Tuning a minibinder against a bacterial DUF4303 protein

The starting design was a 65-residue minibinder that laid four strands against a bacterial DUF4303 domain-containing protein. All the structures and binding outcomes here were predicted by computer, and none was measured.

Target sequence: MAVPTVEQLTDAVVDAAATAFRELFATGETFYYCVLITTGDALPPYIAAWSHESLANAGDPELDRWHYASSPYLDFGSQHFAPVRDLWFARPAIDTGDCRTEYDLRMTALESAMLRLDAADVFGSADARQRLMINVEVVPPDHTNTERAIRLNPPESITQWLAEAAEPLDDGTVA

Starting design: RRRRWEFIGTDDFDRDPDVIVYVFSFRRDDDDDDDSVELELVEVYDKKDNSLRIVPVTVEVLPRR

In silico complex, binder last:
């Protein structure tokens, strides 16, 4: 089997994430935070999300609001991501060859997938879209999470996140 | 910047080449300086069965006497 292309990675993430997020939205809850999560090794992604309803039941809503790891929807729909994991593992391990190029390729696939989902109105439109932040986040968190949030969202949807949660930009600027 | 869940560390384990384990650790303080809560997120990816499990583990620090 040939090594999966970035386009094939993107297509698989679109299919998996669309399915998982649509299942979340079918609960009828109002989501304000929908993310893909990966690591500094660009491992296969998974989703996390917060709804206003789930946040109301959080242990500490003010602290938990933007924290993917405390979300009750951490790794929701993990079974839908099995095809994504197959493609990720069909690529060379990130620690072989040019680590930076492989990392950037995988991160490009994730961001492109979120852009395609947004263009397809998976995250809603008009006012609903402006009240929902989407992102691709790496763990450990760093400034690139902020750069992606700015690229992926209208300014209205990230105003509170920028003030409360964002990592400073690499040049020390607080966005 | 507001105090939030603070990322405090990563561990990884290499015992099995077909299994990737990461532990991500976060800490938050209560309003009381004597208390803190740690969240460990244990991420287990098993290449043999193409599975991902994520197990959150919360550890509370006992209050000072």
């Amino acid at each position: 089997m040939a090594v999966p292309t970035v386009e094939q990675l993107t297509d698989a993430v679109v299919d998996a994430a669309a399915t998982a997020f649509r299942e979340l939205f079918a609960t009828g809850e109002t989501f304000y935070y929908c993310v893909l999560i990966t690591t500094g090794d660009a491992l296969p992604p998974y989703i996390a999300a917060w709804s206003h309803e789930s946040l109301a039941n959080a242990g500490d809503p003010e602290l938990d609001r933007w924290h993917y790891a405390s979300s009750p929807y951490l790794d929701f729909g993990s079974q839908h991501f099995a095809p994504v994991r197959d493609l990720w593992f069909a690529r060379p391990a990130i620690d072989t060859g040019d680590c930076r190029t492989e990392y950037d390729l995988r991160m490009t696939a994730l961001e492109s997938a979120m852009l395609r989902l947004d263009a397809a109105d998976v995250f809603g439109s008009a006012d609903a879209r402006q009240r929902l932040m989407i992102n691709v986040e790496v763990v450990p968190p760093d400034h690139t999470n902020t750069e992606r949030a700015i690229r992926l969202n209208p300014p209205e949807s990230i105003t509170q996140w920028l003030a409360e949660a964002a990592e400073p930009l690499d040049d020390g600027t607080v966005a | 910047r507001r105090r939030r869940w603070e990322f405090i560390g990563t561990d990884d384990f290499d015992r099995d080449p077909d299994v990737i384990v990461y532990v991500f650790s976060f800490r938050r303080d209560d309003d009381d300086d004597d208390d803190s809560v740690e969240l460990e997120l244990v991420e287990v990816y098993d290449k043999k069965d193409n599975s991902l499990r994520i197990v959150p583990v919360t550890v509370e620090v006992l209050p000072r006497r």

On the binder's first strand, W5 rested on the target's L63 and H67, and F7 on its V139, P140 and P141. The middle strands supplied a largely hydrophobic face, including I20, F24, F26, L41 and Y45. On the fourth strand, L52 and I54 met target Y46, while N50 hydrogen-bonded to target A82, R85 and D86. This design was the first template, the best design so far, from which each candidate was made and against which it was judged.

The first candidate combined R to P at position 2 with W to P at position 5, and was expected to make little difference. Position 2, in the opening loop, had no stable contact either way. P5 still lay against target L63 and H67 but lost tryptophan's hydrogen bonds to D64 and H67. New salt bridges from binder R4 and R28 may have compensated. The template stayed.

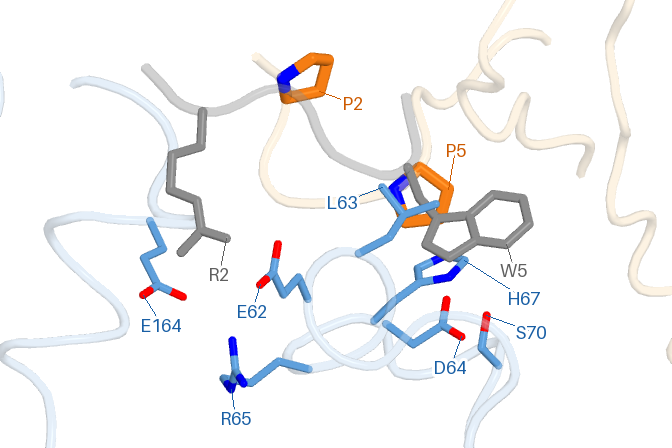
R to P at position 2 and W to P at position 5 near target L63, D64, H67 and E164, with old side chains gray, new ones orange and target residues blue. Dashes in these pictures mark polar contacts in a single prediction; the description keeps to bonds found in a majority of the models.

T to L at position 10, on the first strand, was also expected to be neutral and was not kept. Threonine had only grazed target P140, and leucine found no lasting contact, so the added hydrophobic surface apparently went unused.

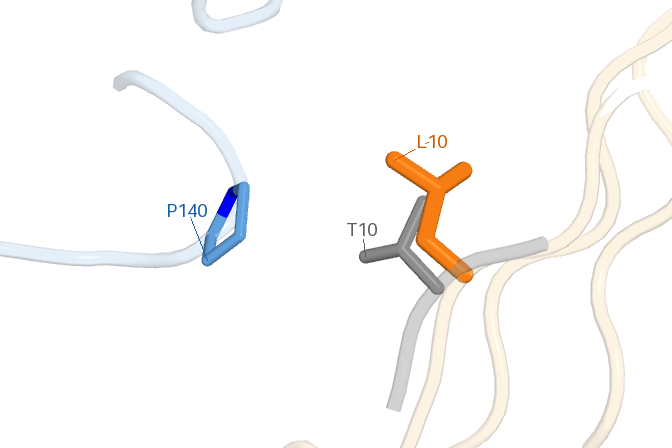
T to L at position 10, beside target P140.

I to K at position 54 was expected to hurt badly. Isoleucine had packed against target Y46, L74 and D75, whereas the lysine candidate could not be placed reliably and was dropped. Despite the nearby aspartate, this partly hydrophobic patch probably suited a branched hydrocarbon better than a long, charged side chain.

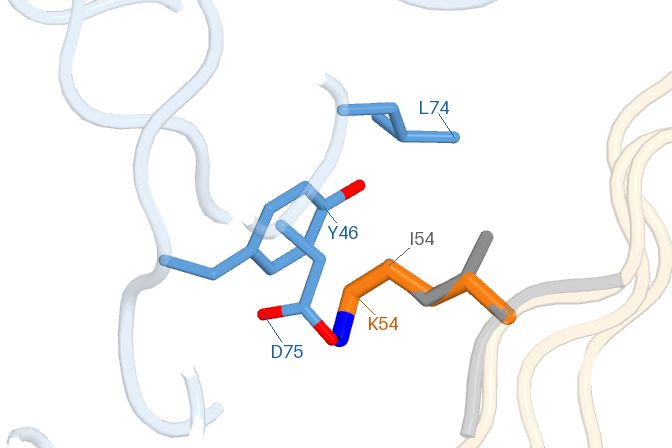
I to K at position 54, with target Y46, L74 and D75.

Y to L at position 22, on the second strand, was expected to help. Tyrosine had hydrogen-bonded to target D41 and leaned on L43, and leucine kept only the L43 contact. The smaller side chain may have fitted more easily, although the contacts showed no clear gain. This candidate became the template.

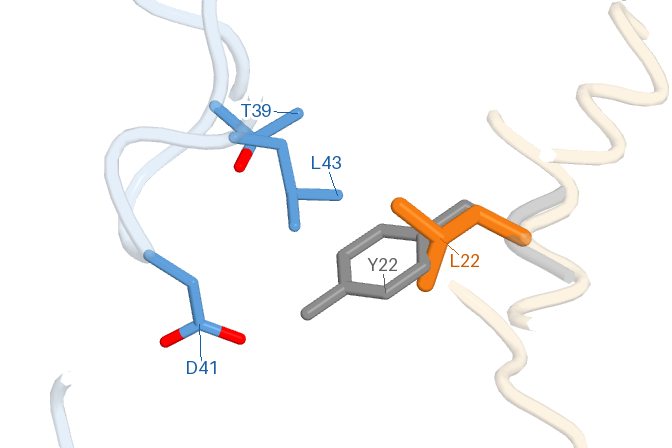
Y to L at position 22, near target T39, D41 and L43.

Pairing S to T at position 51 with L to A at position 52, both on the fourth strand, left predicted binding about the same. Position 51 brushed target R85 as before. Alanine kept leucine's contact with R85 but fell short of Y46 and D75, while binder P56 gained a contact with target L74. Neither mutation was carried forward.

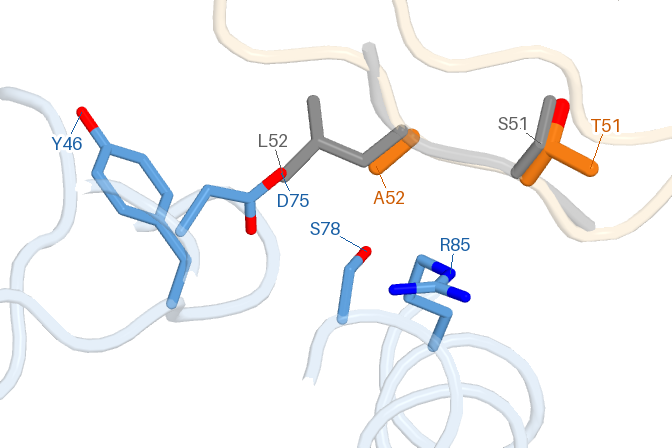
S to T at position 51 and L to A at position 52, with target Y46, D75 and R85.

V to T at position 55 was expected to hurt severely and was discarded. This fourth-strand valine had no steady hold on the target, yet the candidate had no dependable pose, so contacts offered no explanation. Threonine is similar in shape but polar, and may have disturbed the binder's own fold.

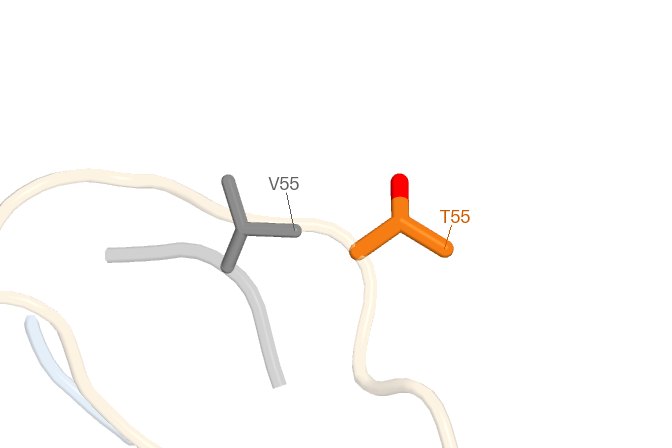
V to T at position 55, laid on the template's pose, with no target residue near enough to draw.

R to Y at position 3, in the opening loop, was expected to hurt a great deal. In the template, arginine formed a salt bridge with target D60 and packed on L63. Tyrosine kept the packing but could not pair charges, a plausible cause of the loss. Arginine stayed.

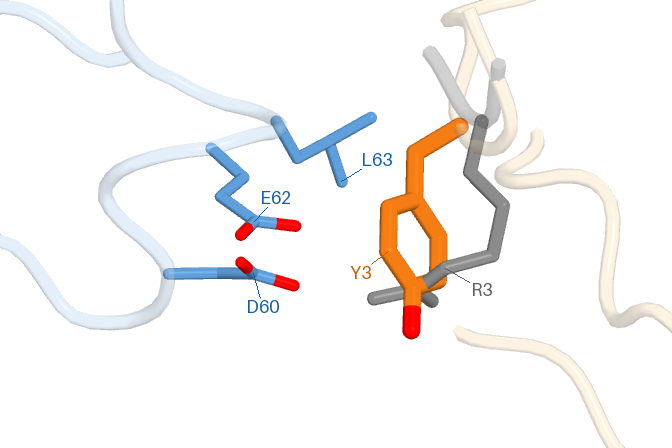
R to Y at position 3, with target D60, E62 and L63.

The next candidate carried E to R at position 43 and N to Y at position 50, and was expected to hurt heavily. E43, on the third strand, had hydrogen-bonded to target Y46, and N50 to R85, D86 and the backbone of A82. Reversing a charge and replacing a small amide with a ring could each have upset these bonds, but no reliable pose emerged and the blame could not be divided. Both were dropped.

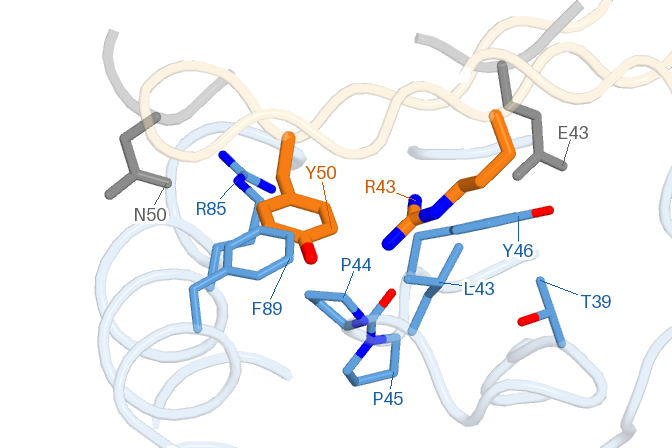
E to R at position 43 and N to Y at position 50, laid on the template's pose near target Y46, R85 and F89.

I to V at position 54 was expected neither to help nor to hurt. Valine, one carbon smaller, still reached target Y46, L74 and D75. Unlike lysine, it preserved the branched hydrophobic character that this spot seemed to prefer. The template was unchanged.

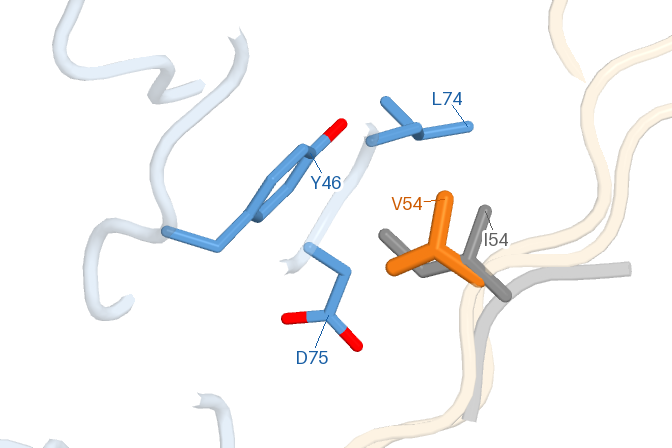
I to V at position 54, against target Y46, L74 and D75.

With R to K at position 3, the mutation was expected to hurt sharply. Arginine's hold on target D60 and L63 gave way to an uncertain pose, and the candidate was set aside. Since lysine is also positive, arginine's longer reach or broader hydrogen-bonding group probably mattered as well as its charge.

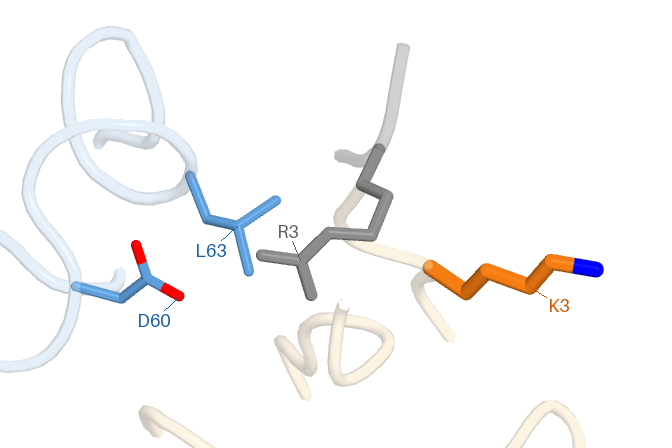
R to K at position 3, laid on the template's pose beside target D60 and L63.

R to P at position 2 together with I to V at position 54 was expected to help. In the template, R2 had formed a salt bridge with target E164 and a hydrogen bond to the backbone of A163. Proline instead packed against E62 and E164, and may have stiffened the loop. V54 kept isoleucine's partners, and binder P56 reached target L74. Because valine alone had been neutral, proline probably contributed, though it may have needed the valine. This candidate became the template.

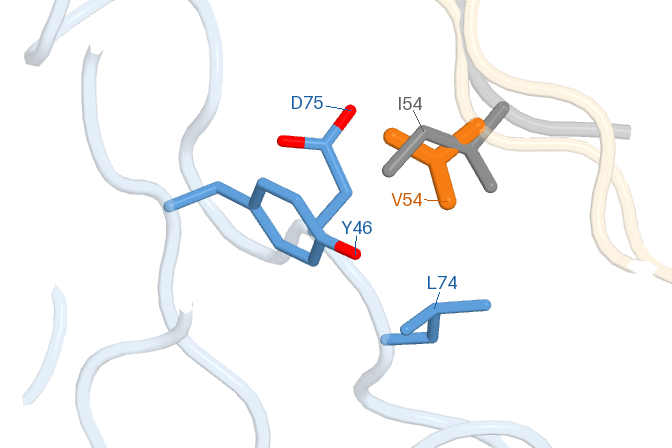
I to V at position 54, with target Y46, L74 and D75.

F to N at position 7, on the first strand, was expected to hurt and was not adopted. Phenylalanine had spanned target V139, P140 and P141, but asparagine touched only P140. A small polar group was presumably a poor cover for this nonpolar stretch.

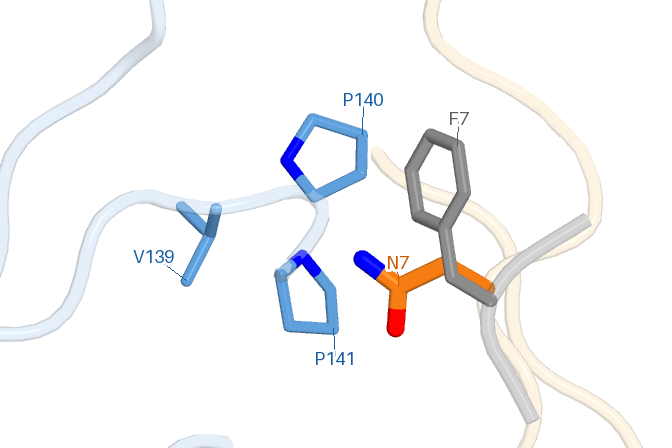
F to N at position 7, near target V139, P140 and P141.

W to F at position 5 with L to A at position 52 was expected to hurt greatly. W5 had packed on target L63 and H67 and hydrogen-bonded to D64, while L52 had packed on Y46 and R85. The candidate lacked a trustworthy pose and was dropped. Alanine had been tolerated in an earlier pairing, so trimming both sites at once may have been too much.

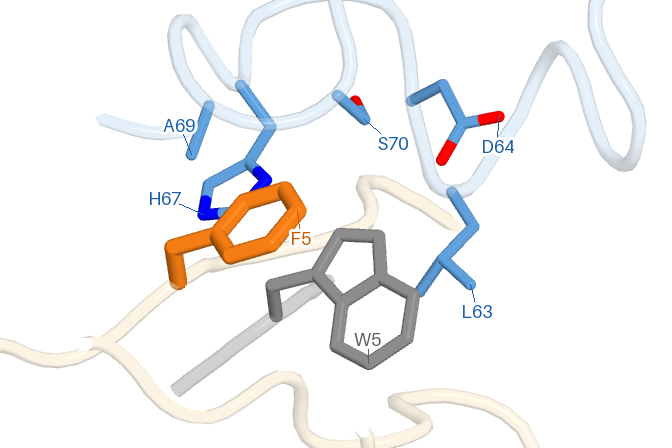
W to F at position 5, laid on the template's pose near target L63, D64 and H67.

On its own, W to K at position 5 was expected to hurt badly. No clear pose remained, and tryptophan was retained. Proline had earlier preserved the packing on target L63 and H67 without hydrogen bonds, so the trouble may have been a flexible, charged side chain where nonpolar contact was needed.

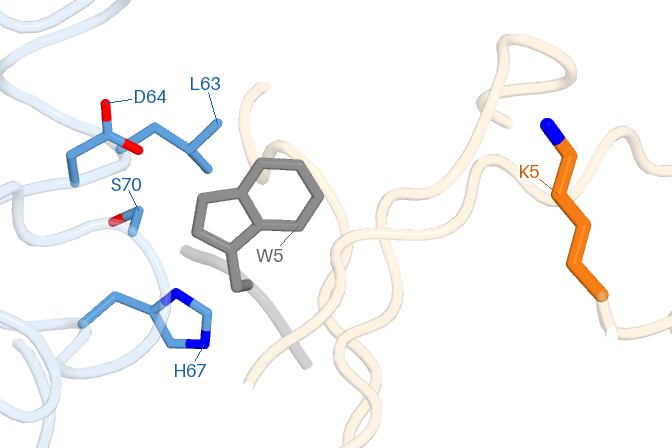
W to K at position 5, laid on the template's pose beside target L63, D64 and H67.

For L to M at position 41, on the third strand, the prediction was that it would hurt severely. Leucine had sat against target Y68 and A69, but the methionine candidate could not be positioned with confidence and was discarded. Both are hydrophobic, which suggested that leucine's compact, branched shape mattered.

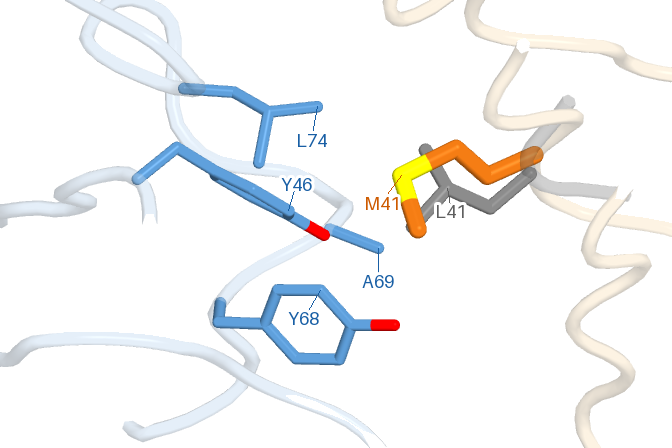
L to M at position 41, with target Y46, Y68, A69 and L74.

L to A at position 52 combined with V to T at position 55 was expected to hurt heavily and was not kept. The template's L52 had touched target Y46 and R85, and its V55 had no stable partner. The candidate's pose was unresolved, as with T55 alone, so threonine may have been enough to cause the loss.

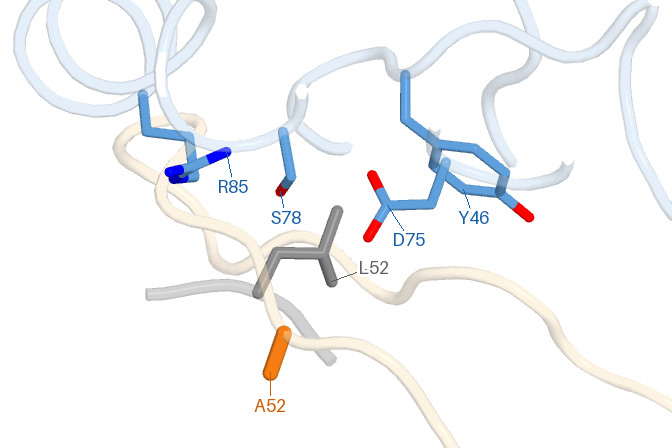
L to A at position 52, laid on the template's pose near target Y46, D75 and R85.

Another candidate joined R to Y at position 3 and R to F at position 4, and was expected to hurt. Y3 traded the salt bridge with target D60 for packing on L63. F4 lost arginine's hydrogen bond to the backbone of A165 and only skimmed L63 and E164. Aromatic rings seemed poor replacements in a loop facing acidic residues, and both arginines stayed.

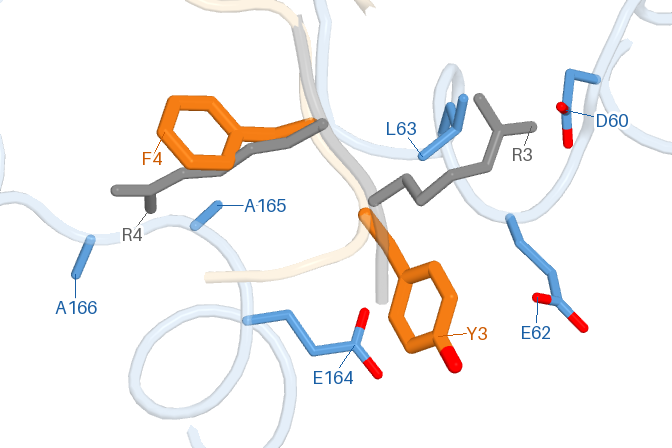
R to Y at position 3 and R to F at position 4, with target D60, L63, E164 and A165.

W to F at position 5 alongside V to T at position 55 was expected to hurt a great deal. With no credible pose, the fate of the contacts with target L63, D64 and H67 was unknown. Since T55 had been damaging alone, this said little about phenylalanine. The template stood.

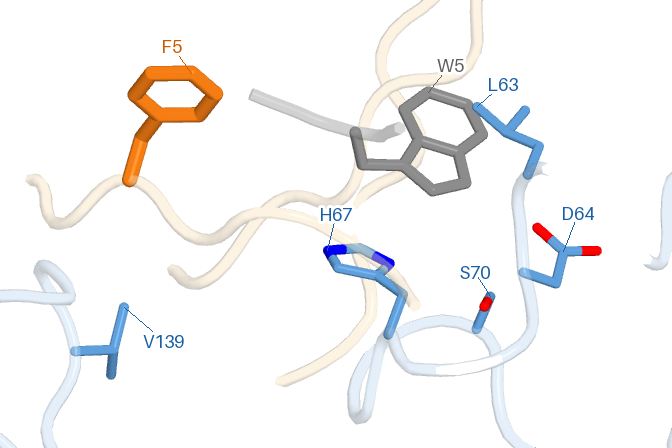
W to F at position 5, laid on the template's pose near target L63, H67 and V139.

W to F at position 5 with R to T at position 53 was expected to hurt and was set aside. F5 still packed on target L63 and H67 but lacked the ring NH to bond with D64. Position 53, on the fourth strand, had no steady contact before or after. The lost bond may have contributed, but proline had done without it, and an indirect effect of T53 could not be excluded.

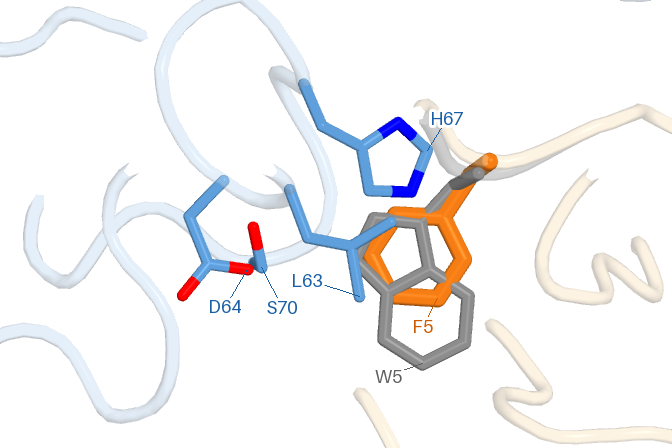
W to F at position 5, beside target L63, D64 and H67.

The best design overall carried R to P at position 2, Y to L at position 22 and I to V at position 54. It was predicted to bind far better than the starting design, with a confidently modelled interface.

Final design: RPRRWEFIGTDDFDRDPDVIVLVFSFRRDDDDDDDSVELELVEVYDKKDNSLRVVPVTVEVLPRR

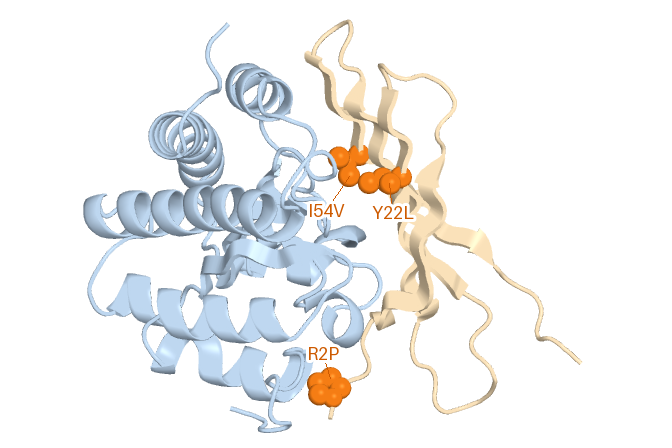
The final complex, with the target pale blue, the binder pale orange and the side chains that differ from the start as orange spheres.

For this target, the predictions favored a hydrophobic strand face with polar contacts around it. They favored tryptophan at binder position 5 against target L63, D64 and H67, phenylalanine at 7 over V139 to P141, leucine at 41 against Y68 and A69, and valine or isoleucine at 54 by Y46 and L74. In the opening loop, they preferred arginine at 3 for target D60 and, alongside V54, proline at 2. Leucine outdid tyrosine at 22, though it had no steady contact in the final model. Binder I20, F24, F26, L39 and Y45 supplied further packing but were never varied, and the hydrogen-bonding E43 and N50 were changed only together, at a large predicted cost.

The predictions disfavored lysine at binder positions 5 and 54, a small polar residue at 7, and aromatic rings at 3 and 4. They also argued against trusting a mutation because it looks conservative: lysine at 3, methionine at 41 and threonine at 55 were each expected to hurt badly, even though position 55 made no steady contact with the target.